Edits to a minibinder against a GM2 activator-like protein

The target is a ganglioside GM2 activator-like protein from carpet sharks (Orectolobiformes), and the sequence used may be a single domain of it. The site is a largely hydrophobic surface formed by two strands, nearby loops and a short helical stretch.

Target sequence: MNSKIKADLTSTACYSSESEDTEKQSNGFSWTDCSYAHDPVKFKHISVQPDPIELPGSLSFEGSTYLSRPISSMTAEITLYKKALLWWKIPCLNSFPCSFDLCELVGHDSSCTFSSGYLHSSKRSYYFSRPPISSYLLKGYYSATITLKSQGKQVGCAYVYFNIDG

Starting binder, 70 residues in three helices: NPEEIYRRVARGVAFMVAFGFPDALDEYEEKLEDYLDAQGPETPERRRLRRSLRRLFRRARRALRRARRQ

Backbone model:
Amino acid sequence: MNSKIKADLTSTACYSSESEDTEKQSNGFSWTDCSYAHDPVKFKHISVQPDPIELPGSLSFEGSTYLSRPISSMTAEITLYKKALLWWKIPCLNSFPCSFDLCELVGHDSSCTFSSGYLHSSKRSYYFSRPPISSYLLKGYYSATITLKSQGKQVGCAYVYFNIDG
Amino acid sequence: NPEEIYRRVARGVAFMVAFGFPDALDEYEEKLEDYLDAQGPETPERRRLRRSLRRLFRRARRALRRARRQ
Repeated sequence: MNSKIKADLTSTACYSSESEDTEKQSNGFSWTDCSYAHDPVKFKHISVQPDPIELPGSLSFEGSTYLSRPISSMTAEITLYKKALLWWKIPCLNSFPCSFDLCELVGHDSSCTFSSGYLHSSKRSYYFSRPPISSYLLKGYYSATITLKSQGKQVGCAYVYFNIDG
Repeated sequence: NPEEIYRRVARGVAFMVAFGFPDALDEYEEKLEDYLDAQGPETPERRRLRRSLRRLFRRARRALRRARRQ
């Protein structure tokens, strides 16, 4: 790792410590449904707290969906981005996997069937460690694409937008 | 404003170098060139910005290659 290049890249940003880098840091958490019309899962509400996110710390997740049919075995695939003029795609990290088995995550029975109709999840909290980077670099505006899959096929999609306060 | 563009890109580069993501640099640089091309006819200021950004990405890639050899 070349510390001179890192220092040069970060020292410019350090001297400009105002929040002018991204006006979107003043925007709160937001989300939108990107499911195709024929996707069986439609997002109705998504909440992540705190807003902005603080790392390290616990994040609380809450949401609701509508399922047009029962779905067995569902995974959530996450593609994460950071805003710096344009969106930078963040590759999967060893310490933060990009795929989650929703049956294991919510701790349901071994059969793992999500019933049709409206599905509301109560608030659940999970602890996240801070990545090994400075608060200055961590702070910023992020987005994620959440793709729900069952048997290798997309069954739902959501975009989320959030800030991390470092 | 070319100075603001450079500063925002430099912050993103520093982020990616800190995480060790060389492939992310290539993808972003391509999008950045498209963004700059969309601003209209080339100007002396934009040309200087391109040179500065090219140096920035070259240094970032060099730093990532050295880190991997360690």

All structures here are predicted, and every binding outcome is computed from their interfaces rather than measured.

One side of the site runs from target K82 to L93, including L85 and L86 in a loop and W88 on a strand. The other includes target P131, P132 and I133 in a loop and Y136 and L137 in a helix. Edits always refer to the binder. Each step modifies the best design so far, called the baseline, and its edits carry forward only where stated.

Step 1 is F15W/Y28F. Binder F15, on helix 1, lies against target K82, I90, I133 and L137. Binder Y28, on helix 2, contacts target L86, W87 and W88 and hydrogen-bonds to the backbone of A84 and L86. The pair is expected to weaken the complex greatly, and no reliable pose emerges. Tryptophan may be too bulky, and phenylalanine lacks the hydrogen-bonding hydroxyl, so either could be responsible.

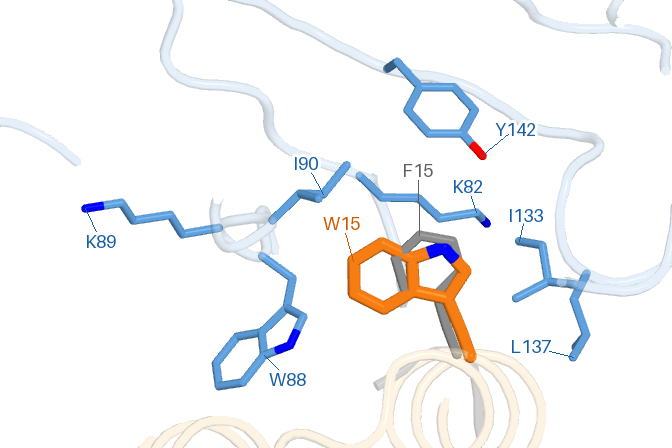
F15W, with the old side chain in gray, the new one in orange and target residues, including K82, I90, I133 and L137, in blue. Each close-up shows one of several predicted models, with close polar atoms joined by dashes; the text counts only contacts that most of the models share.

Step 2 makes R7E/A18L on helix 1, where R7 grazes target T12 and S16 and A18 rests on target I133. The computed call on binding is strongly unfavorable. Binder L18 still meets target I133, while E7 brushes target Y136. Crowding or the charge reversal may matter, but the contacts show no clear cause.

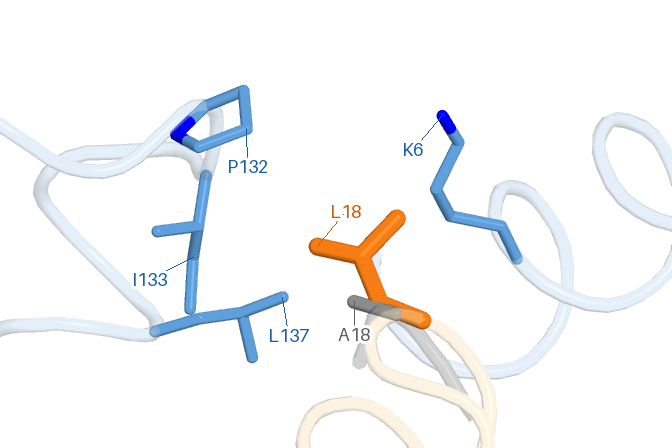
A18L beside target K6, P132, I133 and L137.

Step 3 makes L56A/R59K on helix 3. Binder L56 has no stable target contact, and R59 only skims target D8. The predicted binding outcome against the baseline is a loss. Neither new residue engages the target, so the interface explains little; shortening the leucine may loosen the binder's own core.

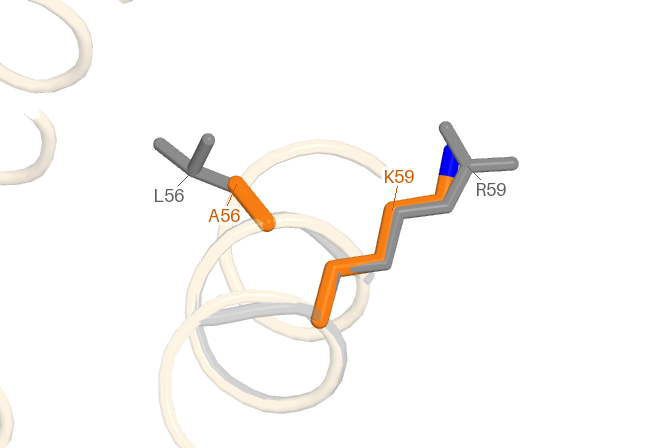
L56A and R59K, with the old binder overlaid on the new pose and no target residue near enough to draw.

Step 4 is M16L/L32A. Binder M16, on helix 1, sits against target W88, and L32, on helix 2, lightly touches target L85 and L86. By the model's reckoning, this variant binds far more weakly than the baseline. It cannot be placed with confidence. Branched leucine may fit the tryptophan less well than flexible methionine, or alanine may leave helix 2 poorly supported.

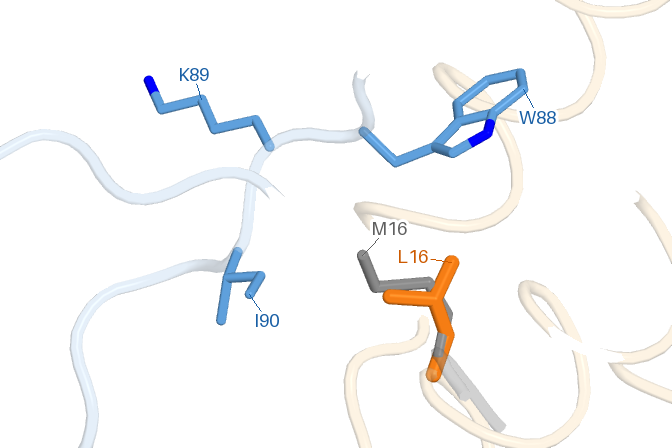
M16L near target W88, K89 and I90.

Step 5 is R8M/A24N/E27M. Binder R8, on helix 1, leans on target L85. On helix 2, A24 grazes target W88 and K89, and E27 grazes that same lysine. These edits are expected to weaken the complex. Binder M8 keeps target L85 and N24 hydrogen-bonds to the target K89 backbone, but M27 makes no lasting contact and F19 loses target P131. The new bond apparently does not offset the other changes.

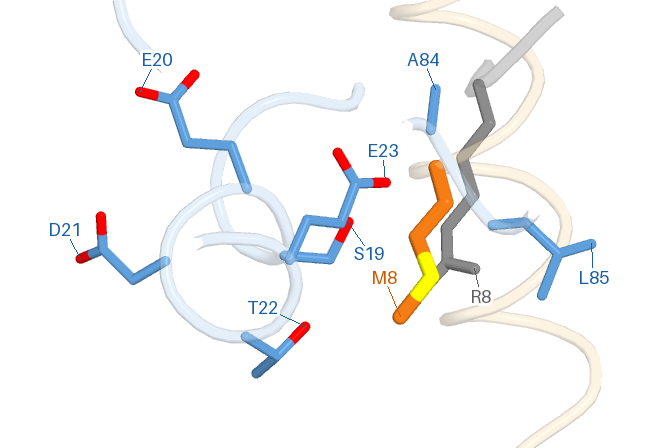
R8M with target T22, E23, A84 and L85.

Step 6 makes R7K/A10P/F19M on helix 1. Binder R7 skims target T12 and S16, A10 skims target L9, and F19 covers target P131 and I133. Evaluated for predicted binding, the combination is unfavorable. Binder M19 retains both partners, K7 and P10 have none, and Y28 loses its bond to the target L86 backbone. Proline is a plausible cause because it interrupts a helix's hydrogen bonding.

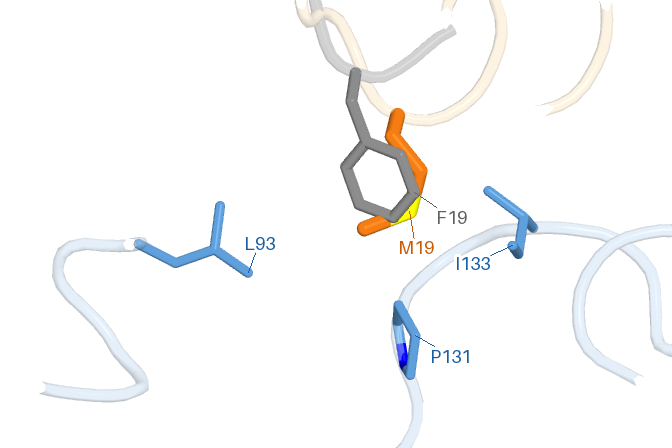
F19M beside target L93, P131 and I133.

Step 7 is F19M/D34R. Binder F19 contacts target P131 and I133, while D34, on helix 2, has no steady partner. Relative to the baseline, the predicted binding outcome is a gain, and both edits carry forward. Binder M19 keeps the same contacts and R34 makes none. Elsewhere, binder Y28 gains a hydrogen bond to target W88, and binder K31 gains one to the target W87 backbone. Neither edit is isolated, but the loss in step 6 now seems more likely to stem from A10P or R7K.

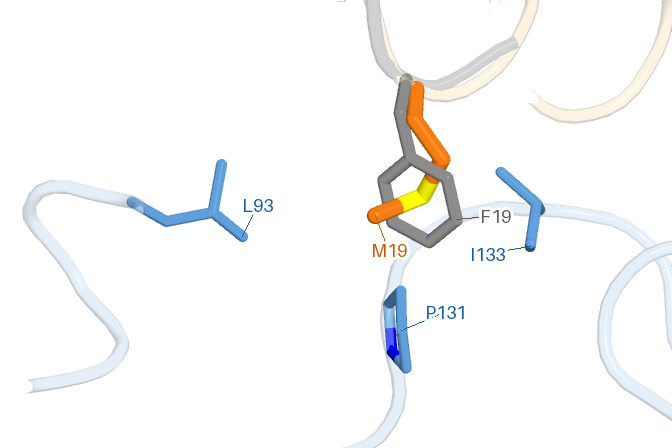
F19M with target L93, P131 and I133, the old binder overlaid on the new pose.

Step 8 is R8Y/F21V/R34T. In this baseline, binder R8 contacts target L85, bonds to the target T22 backbone and forms a salt bridge with target E23. Binder F21, in the loop after helix 1, spans target I90, P91 and L93, and R34 has no partner. The model rates the variant a weaker binder. Binder Y8 keeps only target L85, V21 keeps only target P91, and T34 stays free. Lost polar pairing and reduced hydrophobic coverage could both contribute.

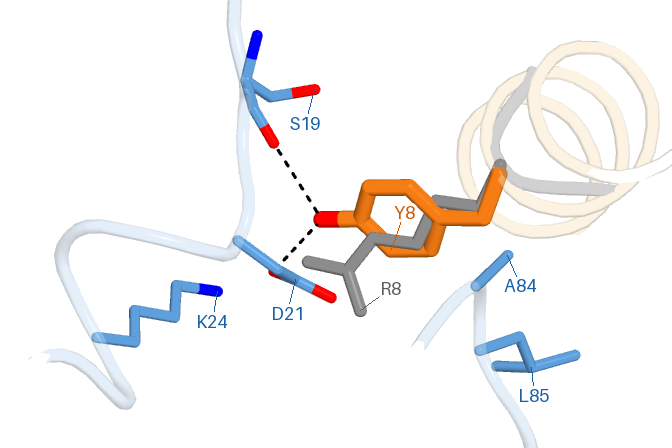
R8Y near target D21, K24, A84 and L85, the old binder overlaid on the new pose.

Step 9 is R11L/G12A/K31S. On helix 1, R11 lies on target Y136 and bonds to the backbone of Y136 and K139, while G12 grazes target A84 and W88. On helix 2, K31 contacts target L86 and bonds to the W87 backbone. The edits are expected to strengthen the complex, and all three carry forward. Binder L11 keeps target Y136, A12 settles on target W88, and S31 only brushes target L86. The pose shifts: binder F15 and F21 gain target W88 and M19 gains target P132, while binder V9, V13 and F15 release target L85, W88 and I90, respectively. Closer nonpolar packing around the tryptophan plausibly outweighs the lost hydrogen bonds.

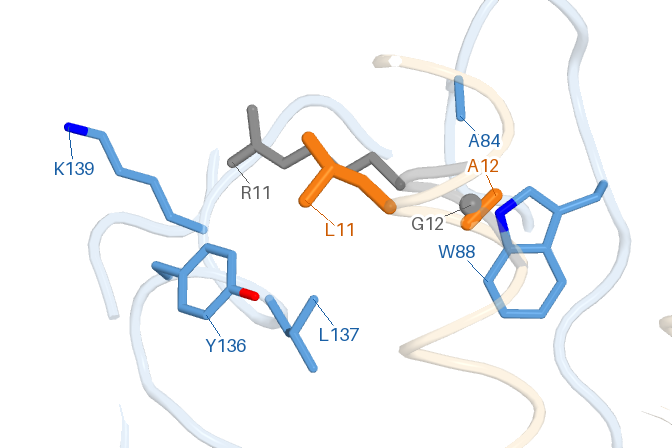
R11L and G12A with target A84, W88, Y136, L137 and K139.

Step 10 is A10S/M16H/A24P. Binder A10 has no stable contact, while M16 and A24 both rest on target W88. The call on modelled binding is strongly unfavorable. Binder H16 keeps the tryptophan and hydrogen-bonds to it, but P24, F15 and F21 all lose it, and S10 stays free. New contacts with target I90, L93 and I133 apparently do not compensate. Proline may distort helix 2, and histidine may be too polar here.

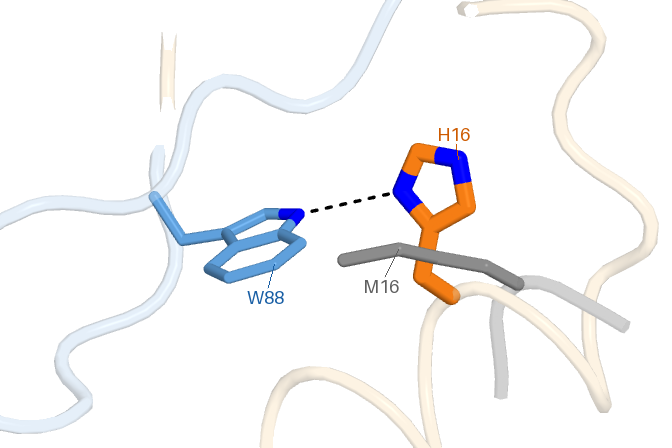
M16H beside target W88.

Step 11 makes V9Y/F15Y on helix 1. Binder V9 skims target L85, and F15 sits among target K82, W88, I133 and L137. The computed binding outcome against the baseline is a large loss. Yet binder Y9 now lies on target L85, and Y15 keeps its partners while adding a hydrogen bond to target Y142. The contacts do not explain the result, though burying a hydroxyl may cost more than the bond returns.

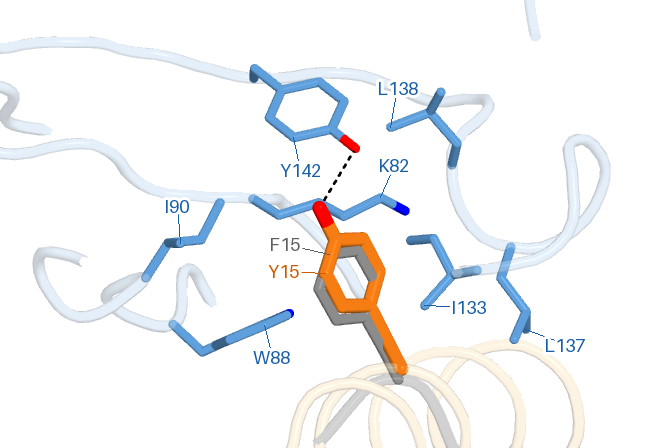
F15Y among target K82, W88, I133, L137 and Y142.

Step 12 is F15E/M19Q/Y28L. Binder F15 bridges both sides of the site, M19 covers target L93 and P131 through I133, and Y28 contacts target W88 and bonds to the A84 backbone. By the model's estimate, the variant is a far weaker binder, with no dependable pose. Charged and polar groups probably suit this hydrophobic surface poorly, and leucine cannot replace the tyrosine's hydrogen bond.

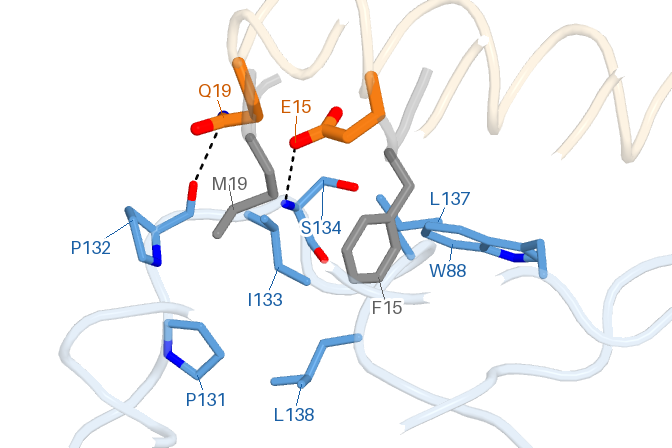
F15E and M19Q with target W88, P131, P132, I133 and L137.

Step 13 is V9Y/L11Q/E27A. Binder V9 grazes target L85, L11 rests on target Y136, and E27 has no lasting contact. The set is expected to weaken the complex severely, and its placement is uncertain. Glutamine may give up useful nonpolar packing. V9Y also appears in step 11, which makes it suspect without isolating it.

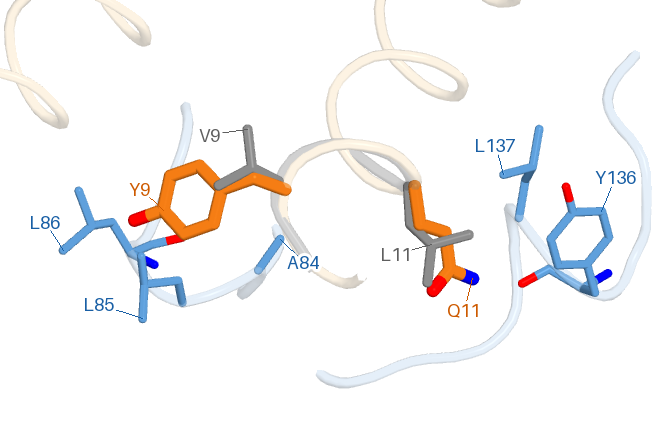
L11Q and V9Y near target L85, L86, Y136 and L137, the variant overlaid on the earlier design's pose.

Step 14 is R8E/A12W/F21Y. Binder R8 contacts target L85, A12 contacts target W88, and F21 spans target W88, I90, P91 and L93. Assessed for predicted binding, the variant is strongly unfavorable. Binder E8 adds a bond to the target L85 backbone, and W12 reaches target K82, A84, W88 and I90. However, the pose moves, and binder F15, M16 and Y21 all lose target W88. The bulky residue at position 12 may displace its neighbors from the tryptophan.

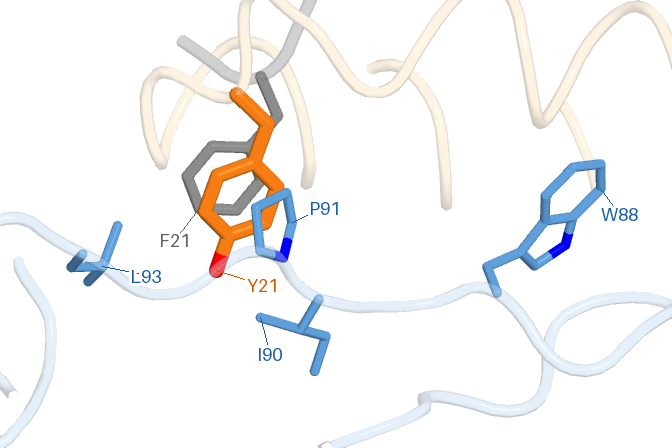
F21Y with target W88, I90, P91 and L93.

Step 15 is S31K/S52A. Binder S31 brushes target L86, and S52, on helix 3, has no target partner. Compared with the baseline, the predicted binding outcome is a wash, and the baseline stays. Binder K31 recovers its bond to the target W87 backbone, Y28 regains target L86, and A52 stays free. Unless S52A masks an effect, the gain in step 9 probably owes more to R11L or G12A than to K31S.

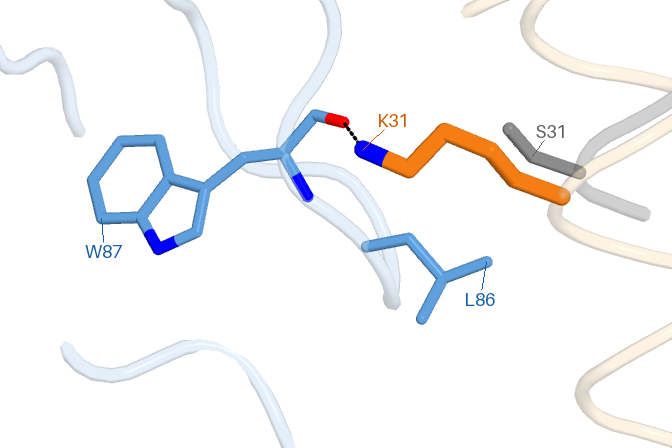
S31K beside target L86 and W87.

Step 16 is F21L/Y35R. Binder F21 covers target W88, I90, P91 and L93, and Y35, on helix 2, lies against target L85 and L86. The model judges this variant a weaker binder than the baseline. Binder R35 keeps both leucines and adds a bond to the target L85 backbone, but L21 loses target I90 and L93. Leucine probably covers this patch less fully than an aromatic ring.

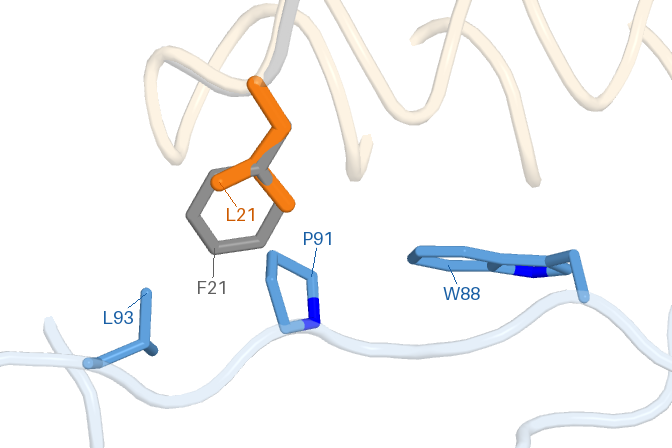
F21L with target W88, P91 and L93, the old binder overlaid on the new pose.

Step 17 makes A12M/A18W on helix 1, where A12 sits on target W88 and A18 just reaches target I133. The pair is expected to weaken the complex greatly. Binder M12 adds target K82 and A84, while W18 meets target K6, P132, I133 and L137 and bonds to the P132 backbone. The pose shifts, bringing in target I5 and L9 and separating binder M19 from target P132. The larger side chains seem to gain contacts at the expense of overall fit.

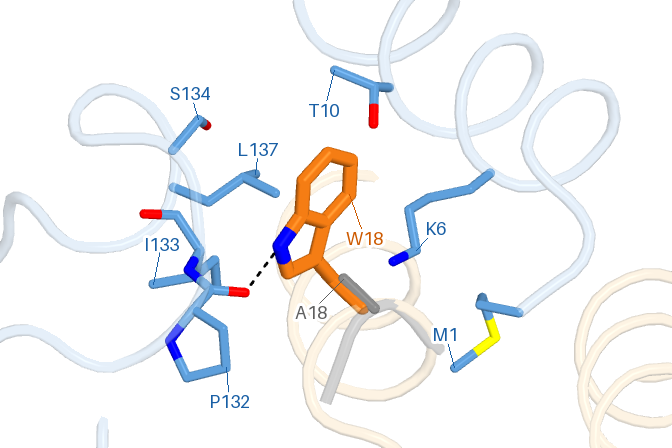
A18W near target K6, P132, I133 and L137, the old binder overlaid on the new pose.

Step 18 makes A24L/S31T on helix 2. Binder A24 rests on target W88, and S31 skims target L86. The computed verdict on binding is strongly unfavorable. Binder L24 touches target W88 and P91 in a shifted pose, while T31 behaves much like the serine. Leucine may be too large for the space beside the tryptophan, although threonine is also a relatively poor helix former.

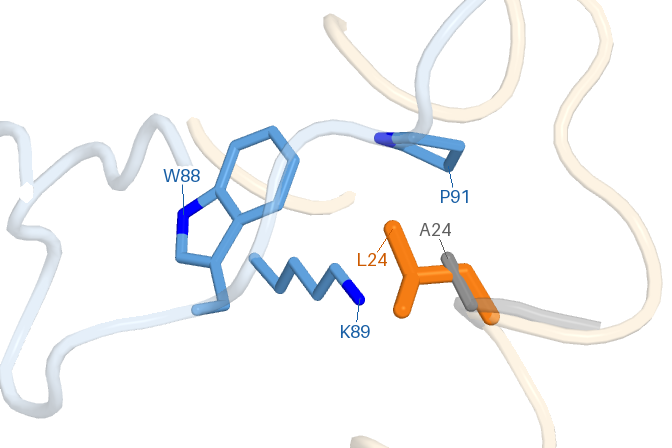
A24L with target W88, K89 and P91, the old binder overlaid on the new pose.

Step 19 is F15I/M16Y/A24V. All three original residues contact target W88, and F15 also meets target K82, I133 and L137. Against the baseline, the predicted binding outcome is a large loss, and no trustworthy pose results. Reshaping three neighbors of the tryptophan probably spoils the fit, and the two beta-branched residues may also destabilize their helices.

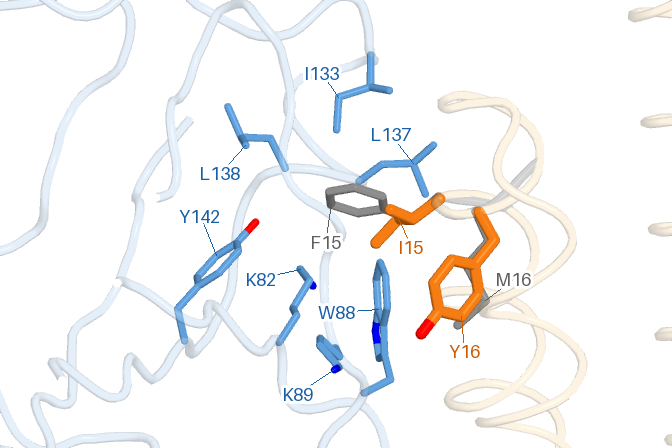
F15I and M16Y near target K82, W88, I133 and L137, the variant overlaid on the earlier design's pose.

The best design is the one from step 9, which carries R11L/G12A/F19M/K31S/D34R. It is predicted to bind far better than the starting binder, and its interface is modelled with confidence.

Final binder: NPEEIYRRVALAVAFMVAMGFPDALDEYEESLERYLDAQGPETPERRRLRRSLRRLFRRARRALRRARRQ

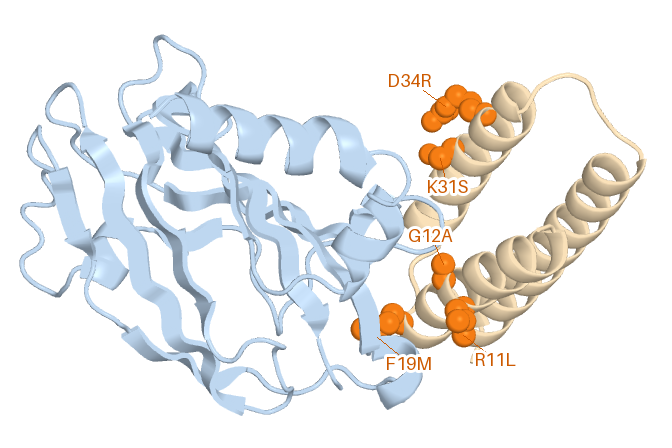
The whole final complex, with the target in pale blue, the binder in pale orange and side chains that differ from the start as orange spheres.

The predictions favor a binder that encloses target W88 with closely fitted, mostly nonpolar side chains: A12, F15, M16, F21, A24 and Y28. Phenylalanine suits binder position 15, which also reaches target K82, I133 and L137, and position 21, which covers target I90, P91 and L93. Flexible methionine suits position 16 and also position 19, against target P131 through I133. At one edge, binder L11 and A14 supply nonpolar contact with target Y136 and L137. At the other, binder I5, R8, L32 and Y35 flank target L85 and L86, while binder Y28 hydrogen-bonds to the target A84 backbone.

Because every step combines edits, preferences at single positions remain inferences. The predictions favor keeping binder positions 12, 18 and 24 as small as alanine. They disfavor proline in the helices, polar replacements at positions 15 and 16, tyrosine at position 9 and smaller side chains at position 21. Extra hydrogen bonds or contacts bring no reliable gain in predicted binding, particularly when they come with disturbed packing around target W88.